The target is a NUMOD4 motif family protein from Mycobacteroides abscessus, and the chain used here may be only one domain of it. Structures and binding effects alike are computed in what follows, not measured, so whether any of these designs really binds is unknown.

Target sequence: MEEEVWRFVPGHWRYFVSSQGQVYSFRTKRILKPDVVSGRYPRVDLDGKQTVKVHHLVAAAFLGPRPEGALVLHRDDDATNNTLDNIY

The binder is a nanobody, a single antibody domain that usually meets its target through three loops: CDR1, CDR2 and CDR3. Residues are numbered straight along each chain, not by an antibody scheme.

Starting design: QVQLQESGGGLVQPGGSLRLSCIASGRTSSIDAMGWFRQVPGKERTFVSGITLLEDETYYVNSVKGRFTISRDRAKNTVYLQMNSLKPEDTAVYYCAAVSPRRGLDYWGQGTQVTVSS

Here is the predicted structure of the unmutated complex.
């Protein structure tokens, strides 16, 4: 069992994201509950100004800067499985 | 319960250097990350640099990359911010922060003043 790892979200320094796809807000002191609609990527609202897909946050924090035009994909095609091992 | 104690602030000329320290005490095993924020009067506290305590992964806001270095001494539960090539715009109160996201807890120090002026 791998230990959950937390990193700051680049560009959104009031937020942490974990290797298991959890997002924490320093401002509200809460793990954010993603907005999940069947058939869509789970999303969280950052600072009340921007809605961001959770798998994009995991990729940005753990996989580094993205080449222009690169996609963030799910290995098992399950858009709700945002663990780091499932993101490429 | 975690207590944070900052030190190392002061007055320095442009181009100078300072090293901030933050000692964590109490139940520090629950902390996942520590970092530095700064605040100019009348504005919100903004992120400067952070370090994750399991992997020692470091992060910097763009305006300080190449000038500031965050590090830590695990044996002393101490995080450092080495600030080189200081500019007047770095003038602020610098706060140490520690975070345990799974427990919904964050901790802040009292702040230390950094003033960069000729």
């Amino acid at each position: 069992m791998e230990e959950e790892v937390w990193r700051f979200v680049p560009g959104h320094w009031r937020y942490f994201v974990s290797s298991q796809g959890q997002v924490y807000s320093f401002r509200t002191k809460r793990i954010l509950k993603p907005d999940v609609v069947s058939g869509r990527y789970p999303r969280v609202d950052l600072d009340g100004k921007q809605t961001v897909k959770v798998h994009h946050l995991v990729a940005a924090a753990f996989l580094g800067p993205r080449p222009e035009g690169a996609l963030v994909l799910h290995r098992d095609d399950d858009a709700t499985n945002n663990t780091l091992d499932n993101i490429y | 319960q975690v207590q944070l104690q900052e030190s190392g602030g002061g007055l320095v000329q442009p181009g100078g250097s300072l090293r901030l320290s933050c000692i964590a005490s109490g139940r520090t095993s629950s902390i996942d990350a520590m970092g530095w924020f700064r605040q100019v009067p009348g504005k919100e506290r903004t992120f400067v640099s952070g370090i994750t305590l399991l992997e020692d992964e470091t992060y910097y806001v763009n305006s300080v990359k190449g000038r500031f270095t965050i590090s830590r001494d695990r044996a002393k539960n101490t995080v450092y911010l080495q600030m080189n090539s200081l500019k007047p715009e770095d003038t602020a109160v610098y706060y140490c922060a520690a975070v345990s996201p799974r427990r919904g807890l964050d901790y802040w120090g009292q702040g230390t003043q950094v003033t960069v002026s000729s």

How this design sits on the target is unclear. The modelling gives it no dependable placement, so none of its residues can be assigned a trustworthy contact. It serves as the first template; each variant below is compared with the template of the moment, and replaces it only if its predicted binding is better.

## Variant 1: E to D at position 55

E55 sits in CDR2 of the binder. The swap to aspartate keeps the negative charge and shortens the side chain by one carbon. With no reliable pose for the template, what E55 touches is unknown.

Predicted binding is essentially unchanged, and the template stays as it was. The variant has no trustworthy pose either, so contacts can't explain the result. The change is chemically mild, which fits a flat outcome.

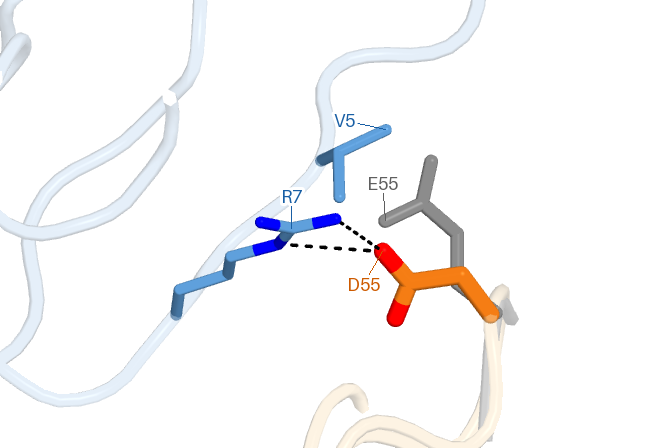
Close-up of E to D at position 55, with the old side chain in gray, the new one in orange and target residues V5 and R7 in blue. Throughout, dashed lines are the polar contacts of just the one model drawn; a bond that most other predictions lack is treated as absent in the text.

## Variant 2: A to K at position 33, L to A at position 105

Two swaps come together. In CDR1, small A33 becomes a long, positively charged lysine. In CDR3, greasy L105 is cut back to alanine. Neither original residue has a contact that can be read with confidence.

Computed binding goes down, and neither swap is kept. The placement remains unsettled, so there is no contact to blame. One swap adds a charge and the other removes greasy surface; either could plausibly hurt, and the pair can't separate them.

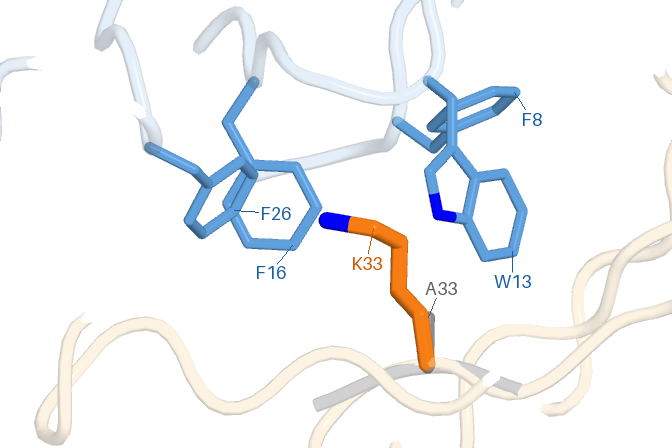
Close-up of A to K at position 33, with the old binder laid onto the new pose, near target residues F8, W13, F16 and F26.

## Variant 3: D to S at position 32, A to I at position 33

Both swaps are neighbors in CDR1. D32 loses its negative charge and becomes a small, polar serine, while A33 grows into a branched, greasy isoleucine. The template still offers no reliable contacts for either.

This variant is expected to be a stronger binder, and both swaps carry forward. It also brings a pose that can be read: S32 rests against the target's W6, and I33 lies among W6, F8 and F16. Isoleucine probably suits these aromatic neighbors because it offers them more greasy surface than alanine, though the two swaps weren't tested apart here.

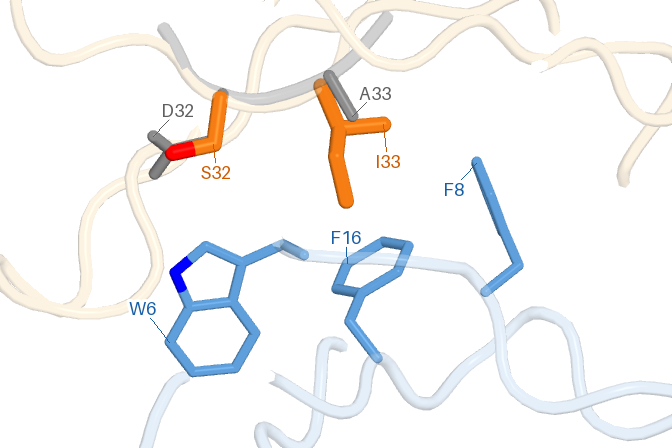
Close-up of D to S at position 32 and A to I at position 33, near target residues W6, F8 and F16.

## Variant 4: I to F at position 33

I33, now part of the template, nestles in CDR1 against the target's W6, F8 and F16. The swap replaces it with phenylalanine, which is also greasy but larger, flat and aromatic.

The swap is expected to reduce affinity, so I33 stays. The model no longer finds a placement it can stand behind, and the isoleucine contacts can't be recovered from it. Since phenylalanine is hydrophobic too, greasiness alone doesn't seem to be enough; its size or shape is the likelier problem.

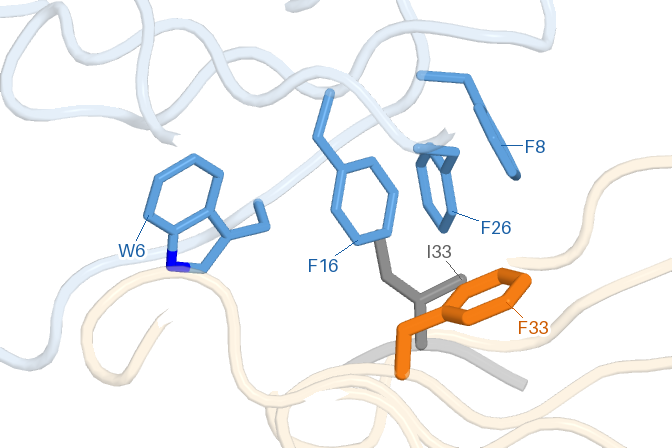
Close-up of I to F at position 33, near target residues W6, F8, F16 and F26.

## Variant 5: Y to F at position 59, R to K at position 102

Y59, in CDR2, lies against the target's F8. R102, in CDR3, forms a salt bridge with the target's E4 and also rests on W6 and Q22. The first swap removes only tyrosine's hydroxyl; the second keeps the positive charge but changes the group that carries it.

Predicted binding is reduced, and the template keeps both original residues. The pose becomes unreliable, so the individual contacts can't be followed. Even conservative changes seem costly here, but the data don't say which of the two matters more.

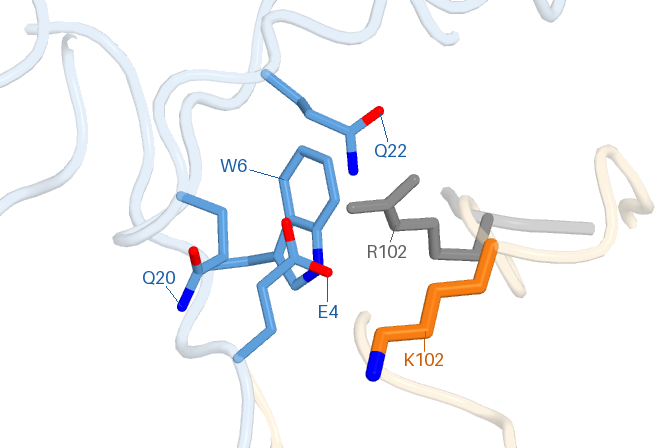
Close-up of R to K at position 102, near target residues E4, W6, Q20 and Q22.

## Variant 6: T to S at position 52

T52 sits in CDR2, where it makes only slight contact with the target's W6 and R7. Serine keeps the hydroxyl but drops threonine's extra methyl group.

Computed binding goes up, and S52 joins the template. Its side chain now hydrogen-bonds to the backbone of W6. Threonine could in principle make such a bond as well, so the smaller size of serine may be what lets the hydroxyl reach a useful position.

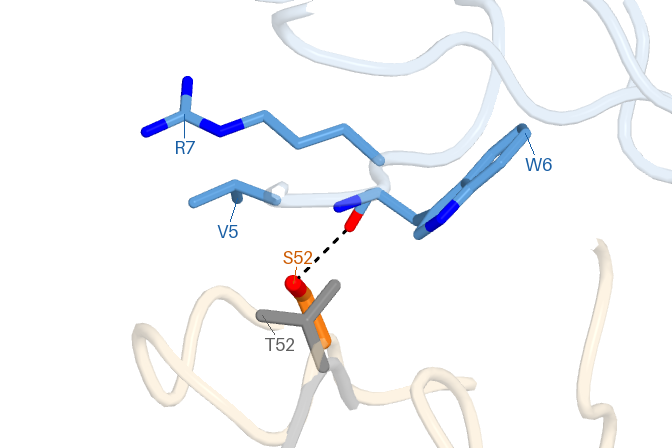
Close-up of T to S at position 52, near target residues V5, W6 and R7.

## Variant 7: S to P at position 52

The same CDR2 position changes again. S52 holds its hydrogen bond to the backbone of the target's W6, and proline would put a rigid, nonpolar ring in its place.

This variant is expected to be a weaker binder, and S52 is retained. The modelled placement is no longer trustworthy. Proline's side chain has no group able to make the serine's hydrogen bond, which is a likely part of the loss.

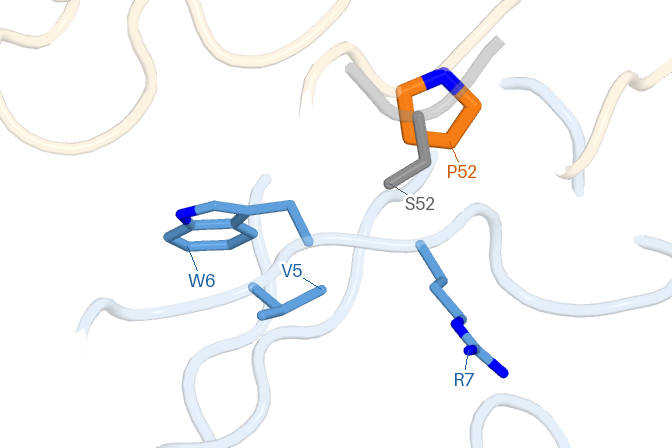
Close-up of S to P at position 52, near target residues V5, W6 and R7.

## Variant 8: I to G at position 33, Y to L at position 59

One swap strips I33 in CDR1 of its whole side chain, giving up its contacts with the target's W6, F8 and F16. The other turns Y59 in CDR2, which lies against F8, into leucine: still greasy, but neither aromatic nor able to hydrogen-bond through its side chain.

Predicted binding is sharply reduced, and neither swap is taken up. No dependable pose remains. Losing the isoleucine's greasy surface is a reasonable suspect, but this pair alone can't assign the damage.

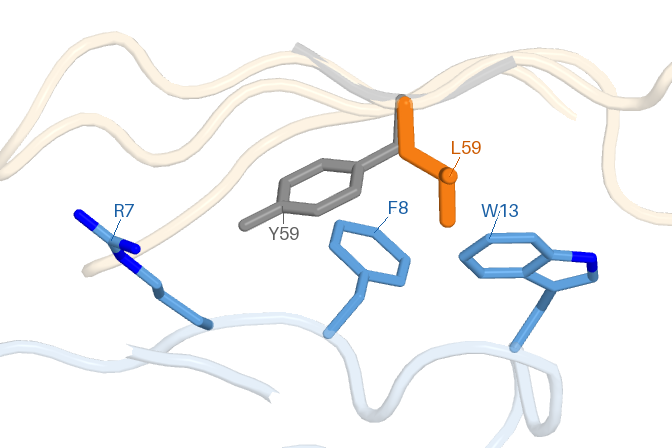
Close-up of Y to L at position 59, with the variant laid onto the earlier design's pose, near target residues R7, F8 and W13.

## Variant 9: I to A at position 33

Here position 33 changes by itself. I33 still sits against the target's W6, F8 and F16, and alanine would leave just a methyl group there.

Computed binding goes down by a large margin, so isoleucine remains in the template. The pose is lost as well. With no second swap to share the blame, this result points directly at the side chain of I33: alanine is probably too small to cover the aromatic surface.

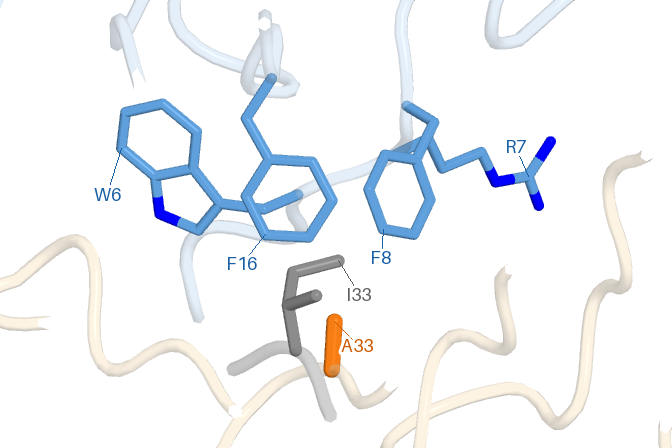
Close-up of I to A at position 33, near target residues W6, R7, F8 and F16.

## Variant 10: Y to L at position 59, R to S at position 102

Y59 in CDR2 packs against the target's F8. R102 in CDR3 pairs its charge with E4 and leans on W6, Q22 and I31. Leucine removes the aromatic ring, and serine removes both the charge and most of the length.

The pair is expected to reduce affinity, and the template is left alone. Its placement can't be trusted, so the new contacts are unknown. Serine can't form a salt bridge with E4, which may contribute, but the loss of Y59 may do so too.

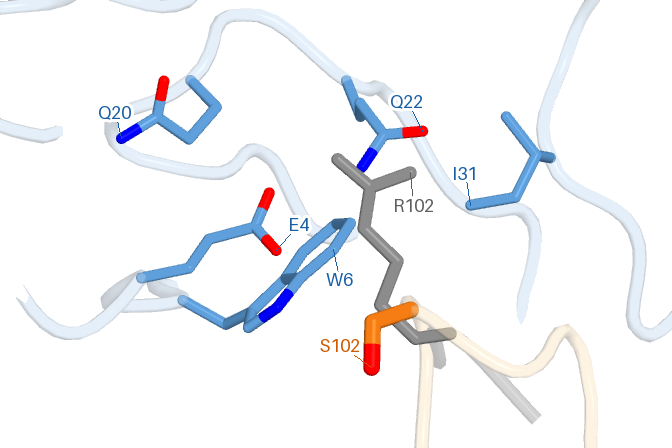
Close-up of R to S at position 102, near target residues E4, W6, Q20, Q22 and I31.

## Variant 11: I to T at position 51

I51 is a CDR2 residue that only grazes the target's F8. Threonine is similar in size and also branched, but it swaps some greasy surface for a hydroxyl.

Predicted binding is about the same, and I51 stays in the template. T51 grazes F8 just as lightly. Elsewhere, binder R102 picks up a hydrogen bond to the target's Q20, without a visible benefit overall. A residue with so little contact probably has little to lose.

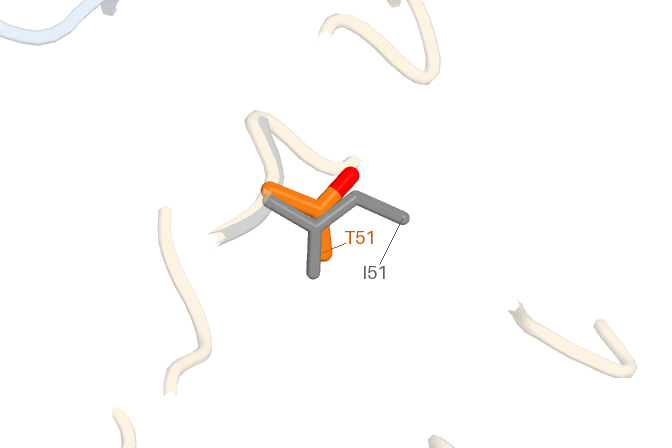
Close-up of I to T at position 51, where no target residue is close enough to be drawn.

## Variant 12: D to W at position 106

D106 sits in CDR3, where it forms a salt bridge with the target's K29 and packs against K29 and F26. Tryptophan trades that negative charge for a large aromatic surface.

The variant is expected to be a weaker binder, and D106 is kept. W106 actually touches more of the target, reaching F16 and Y24 as well as F26 and K29. But the salt bridge is gone, and neighboring V99 loses its contact with F26. The added aromatic contact probably doesn't repay those losses.

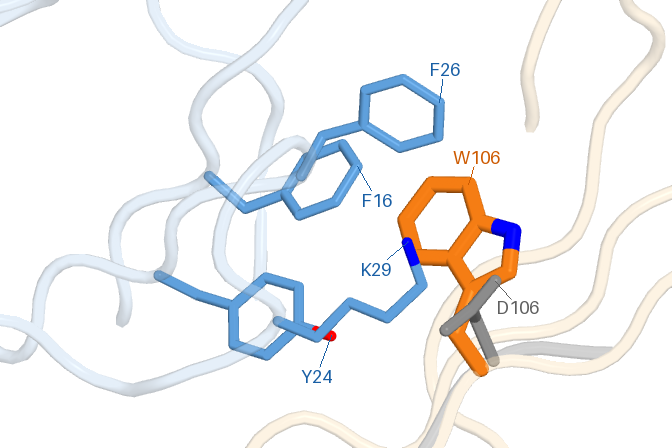
Close-up of D to W at position 106, near target residues F16, Y24, F26 and K29.

## Variant 13: E to D at position 55, E to S at position 57

The first swap returns to position 55, now on a different template and with company. E55, in CDR2, packs on the target's V5 and forms a salt bridge with R7. Nearby E57 has only a light touch on R7, and serine would make it smaller and neutral.

Predicted binding is improved, and both swaps carry forward. D55 keeps the contacts of E55, while S57 settles more firmly against R7. Binder Y59 gains a hydrogen bond to the backbone of G11, and R102 gains one to Q20. The better contacts fit the gain, but the pair doesn't show which swap earns it.

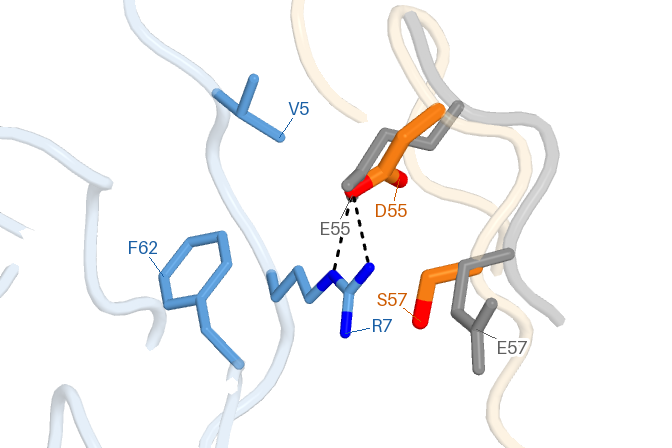
Close-up of E to D at position 55 and E to S at position 57, near target residues V5, R7 and F62.

## Variant 14: S to N at position 52, L to A at position 54

Both swaps fall in CDR2. S52 hydrogen-bonds to the backbone of the target's W6, and L54 packs on E3 and V5. Asparagine stays polar but is bulkier; alanine gives up most of leucine's greasy surface.

Computed binding drops a long way, and the template keeps S52 and L54. There is no reliable pose to read. Extra bulk at 52 and lost packing at 54 are both plausible causes, and they can't be untangled here.

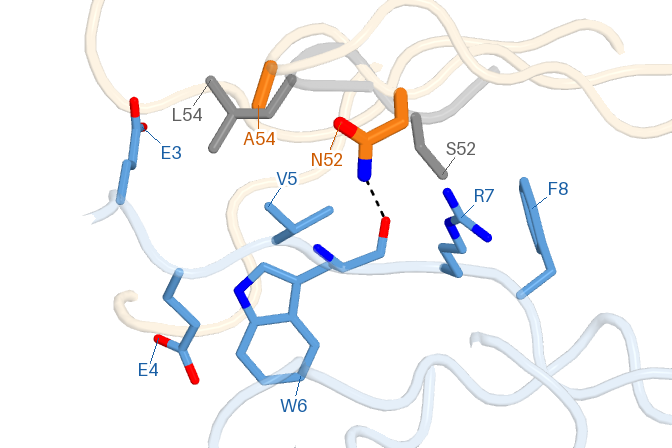
Close-up of S to N at position 52 and L to A at position 54, near target residues E3, E4, V5, W6, R7 and F8.

## Variant 15: G to L at position 50

G50 opens CDR2 and only skims the target's F8. Glycine has no side chain, so leucine adds a sizable greasy group where there was none.

This swap is expected to reduce affinity strongly, and G50 remains. The confident placement disappears. Leucine and phenylalanine are chemically compatible, so the likelier trouble is room: the added bulk may not fit in this spot.

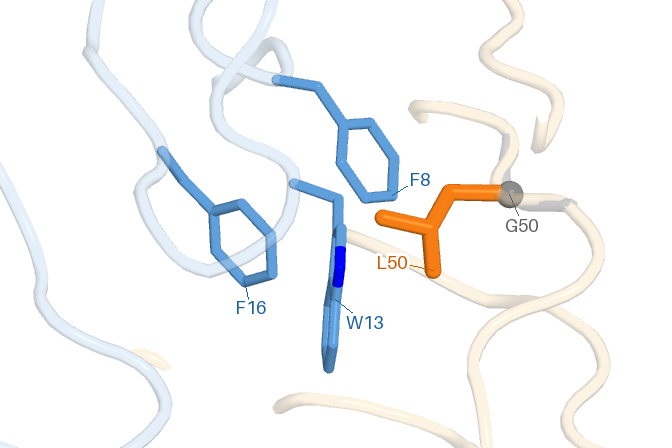
Close-up of G to L at position 50, with the variant laid onto the earlier design's pose, near target residues F8, W13 and F16.

## Variant 16: S to D at position 32

S32 in CDR1 rests on the target's W6. Aspartate restores the negative charge that the starting design carried here, this time beside I33.

Predicted binding is reduced, so serine stays. D32 still rests on W6, but the surroundings shift. Binder R102 loses its salt bridge with E4, D55 its packing on V5, and Y59 its packing on W13. New contacts from E44 to R14 and from S57 to R7 don't make up for this. The added negative charge is a likely source of the disturbance.

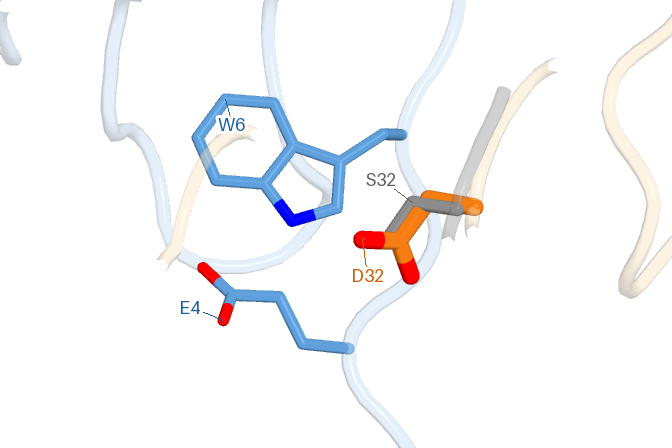
Close-up of S to D at position 32, near target residues E4 and W6.

## Variant 17: S to N at position 32

The same CDR1 residue, S32, still lies against the target's W6. Asparagine is close to aspartate in size but carries no charge.

Predicted binding holds level, and the template keeps serine. N32 packs on W6 much as S32 does. Set beside the aspartate variant, this suggests that charge, more than modest size, is what this position resists.

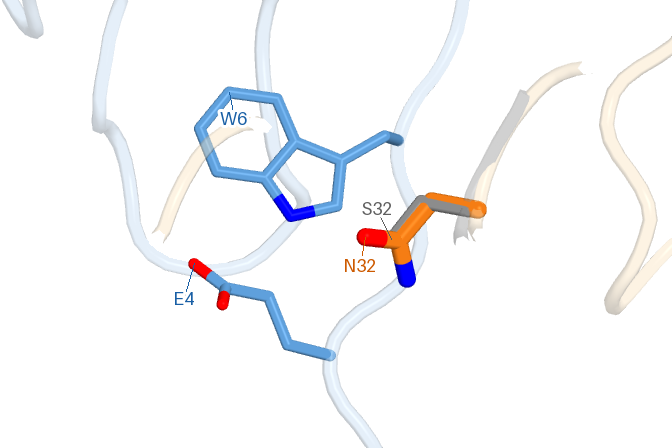
Close-up of S to N at position 32, near target residues E4 and W6.

## Variant 18: S to W at position 32

Position 32 changes once more, from a small serine against the target's W6 to tryptophan, the largest side chain of all.

Computed binding falls steeply, and S32 stays in place. The model can no longer settle the binder with confidence. Two tryptophans could in principle pack well together, so the sheer size of the new side chain is the likelier obstacle.

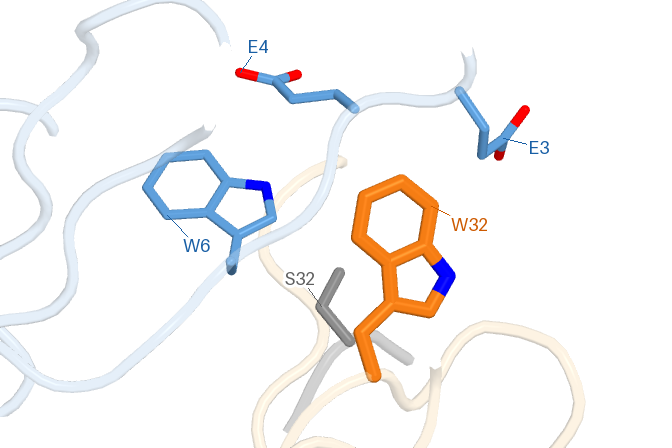
Close-up of S to W at position 32, near target residues E3, E4 and W6.

## Variant 19: D to G at position 56

D56 sits in CDR2 but has no steady contact with the target. Glycine removes its side chain and charge, and leaves the loop's backbone freer to move.

The variant is expected to be a stronger binder, and G56 enters the template. G56 itself makes no steady contact either. The one noted gain is elsewhere: binder Y59 now also packs on the target's P10. A small adjustment of the loop might connect the two, but the contacts don't establish it.

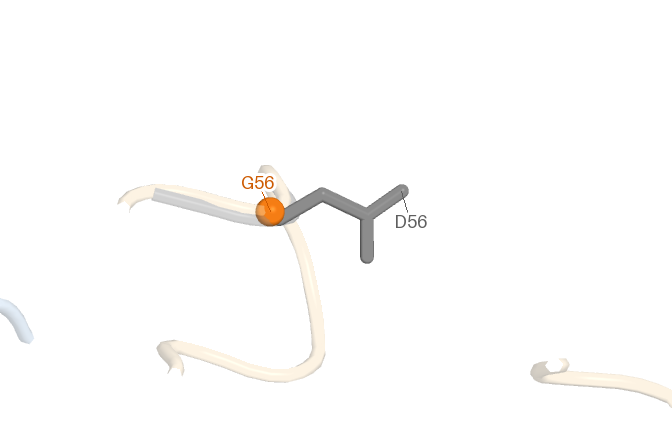
Close-up of D to G at position 56, where no target residue is close enough to be drawn.

## The best design, and what this target wants

The last template is the overall best, and its predicted binding is far better than that of the starting design. It carries S32, I33, S52, D55, S57 and G56. Its modelled interface earns moderate confidence, not certainty.

Final design: QVQLQESGGGLVQPGGSLRLSCIASGRTSSISIMGWFRQVPGKERTFVSGISLLDGSTYYVNSVKGRFTISRDRAKNTVYLQMNSLKPEDTAVYYCAAVSPRRGLDYWGQGTQVTVSS

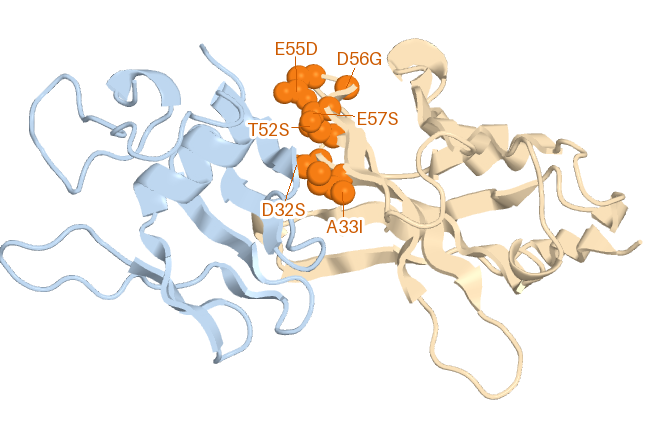
The whole final complex, with the target in pale blue, the binder in pale orange and the side chains that differ from the start shown as orange spheres.

The predicted site is a greasy, aromatic surface, including W6, F8, W13, F16 and F26, with charged residues E4, R7 and K29 around it. The predictions favor a binder that covers the first and pairs with the second.

Position 33 is the clearest anchor. It wants isoleucine: alanine and phenylalanine each do worse alone. Next to it, position 32 favors a small or medium neutral polar residue, with serine and asparagine about equal, and disfavors aspartate and, more strongly, tryptophan.

In CDR2, position 52 favors serine, which bonds to the backbone of W6; threonine and proline both fare worse. Position 50 should stay glycine, while 51 tolerates isoleucine or threonine. An acid at 55 suits R7, and leucine at 54 looks useful, though it was tested only alongside another swap. S57 arrived together with D55, so its own share is unknown. Glycine at 56 helps for reasons the contacts leave open.

Tyrosine at 59 and arginine at 102 both look worth keeping, the first for F8, W13 and the loop around G11, the second for E4. Every test of them changed another residue too, so that advice is softer. At 106, an acid facing K29 is favored over a large aromatic.

What to avoid, then, is bulk at 50 or 32, negative charge at 32, a trimmed side chain at 33, and giving up a charge pair just to gain more contact.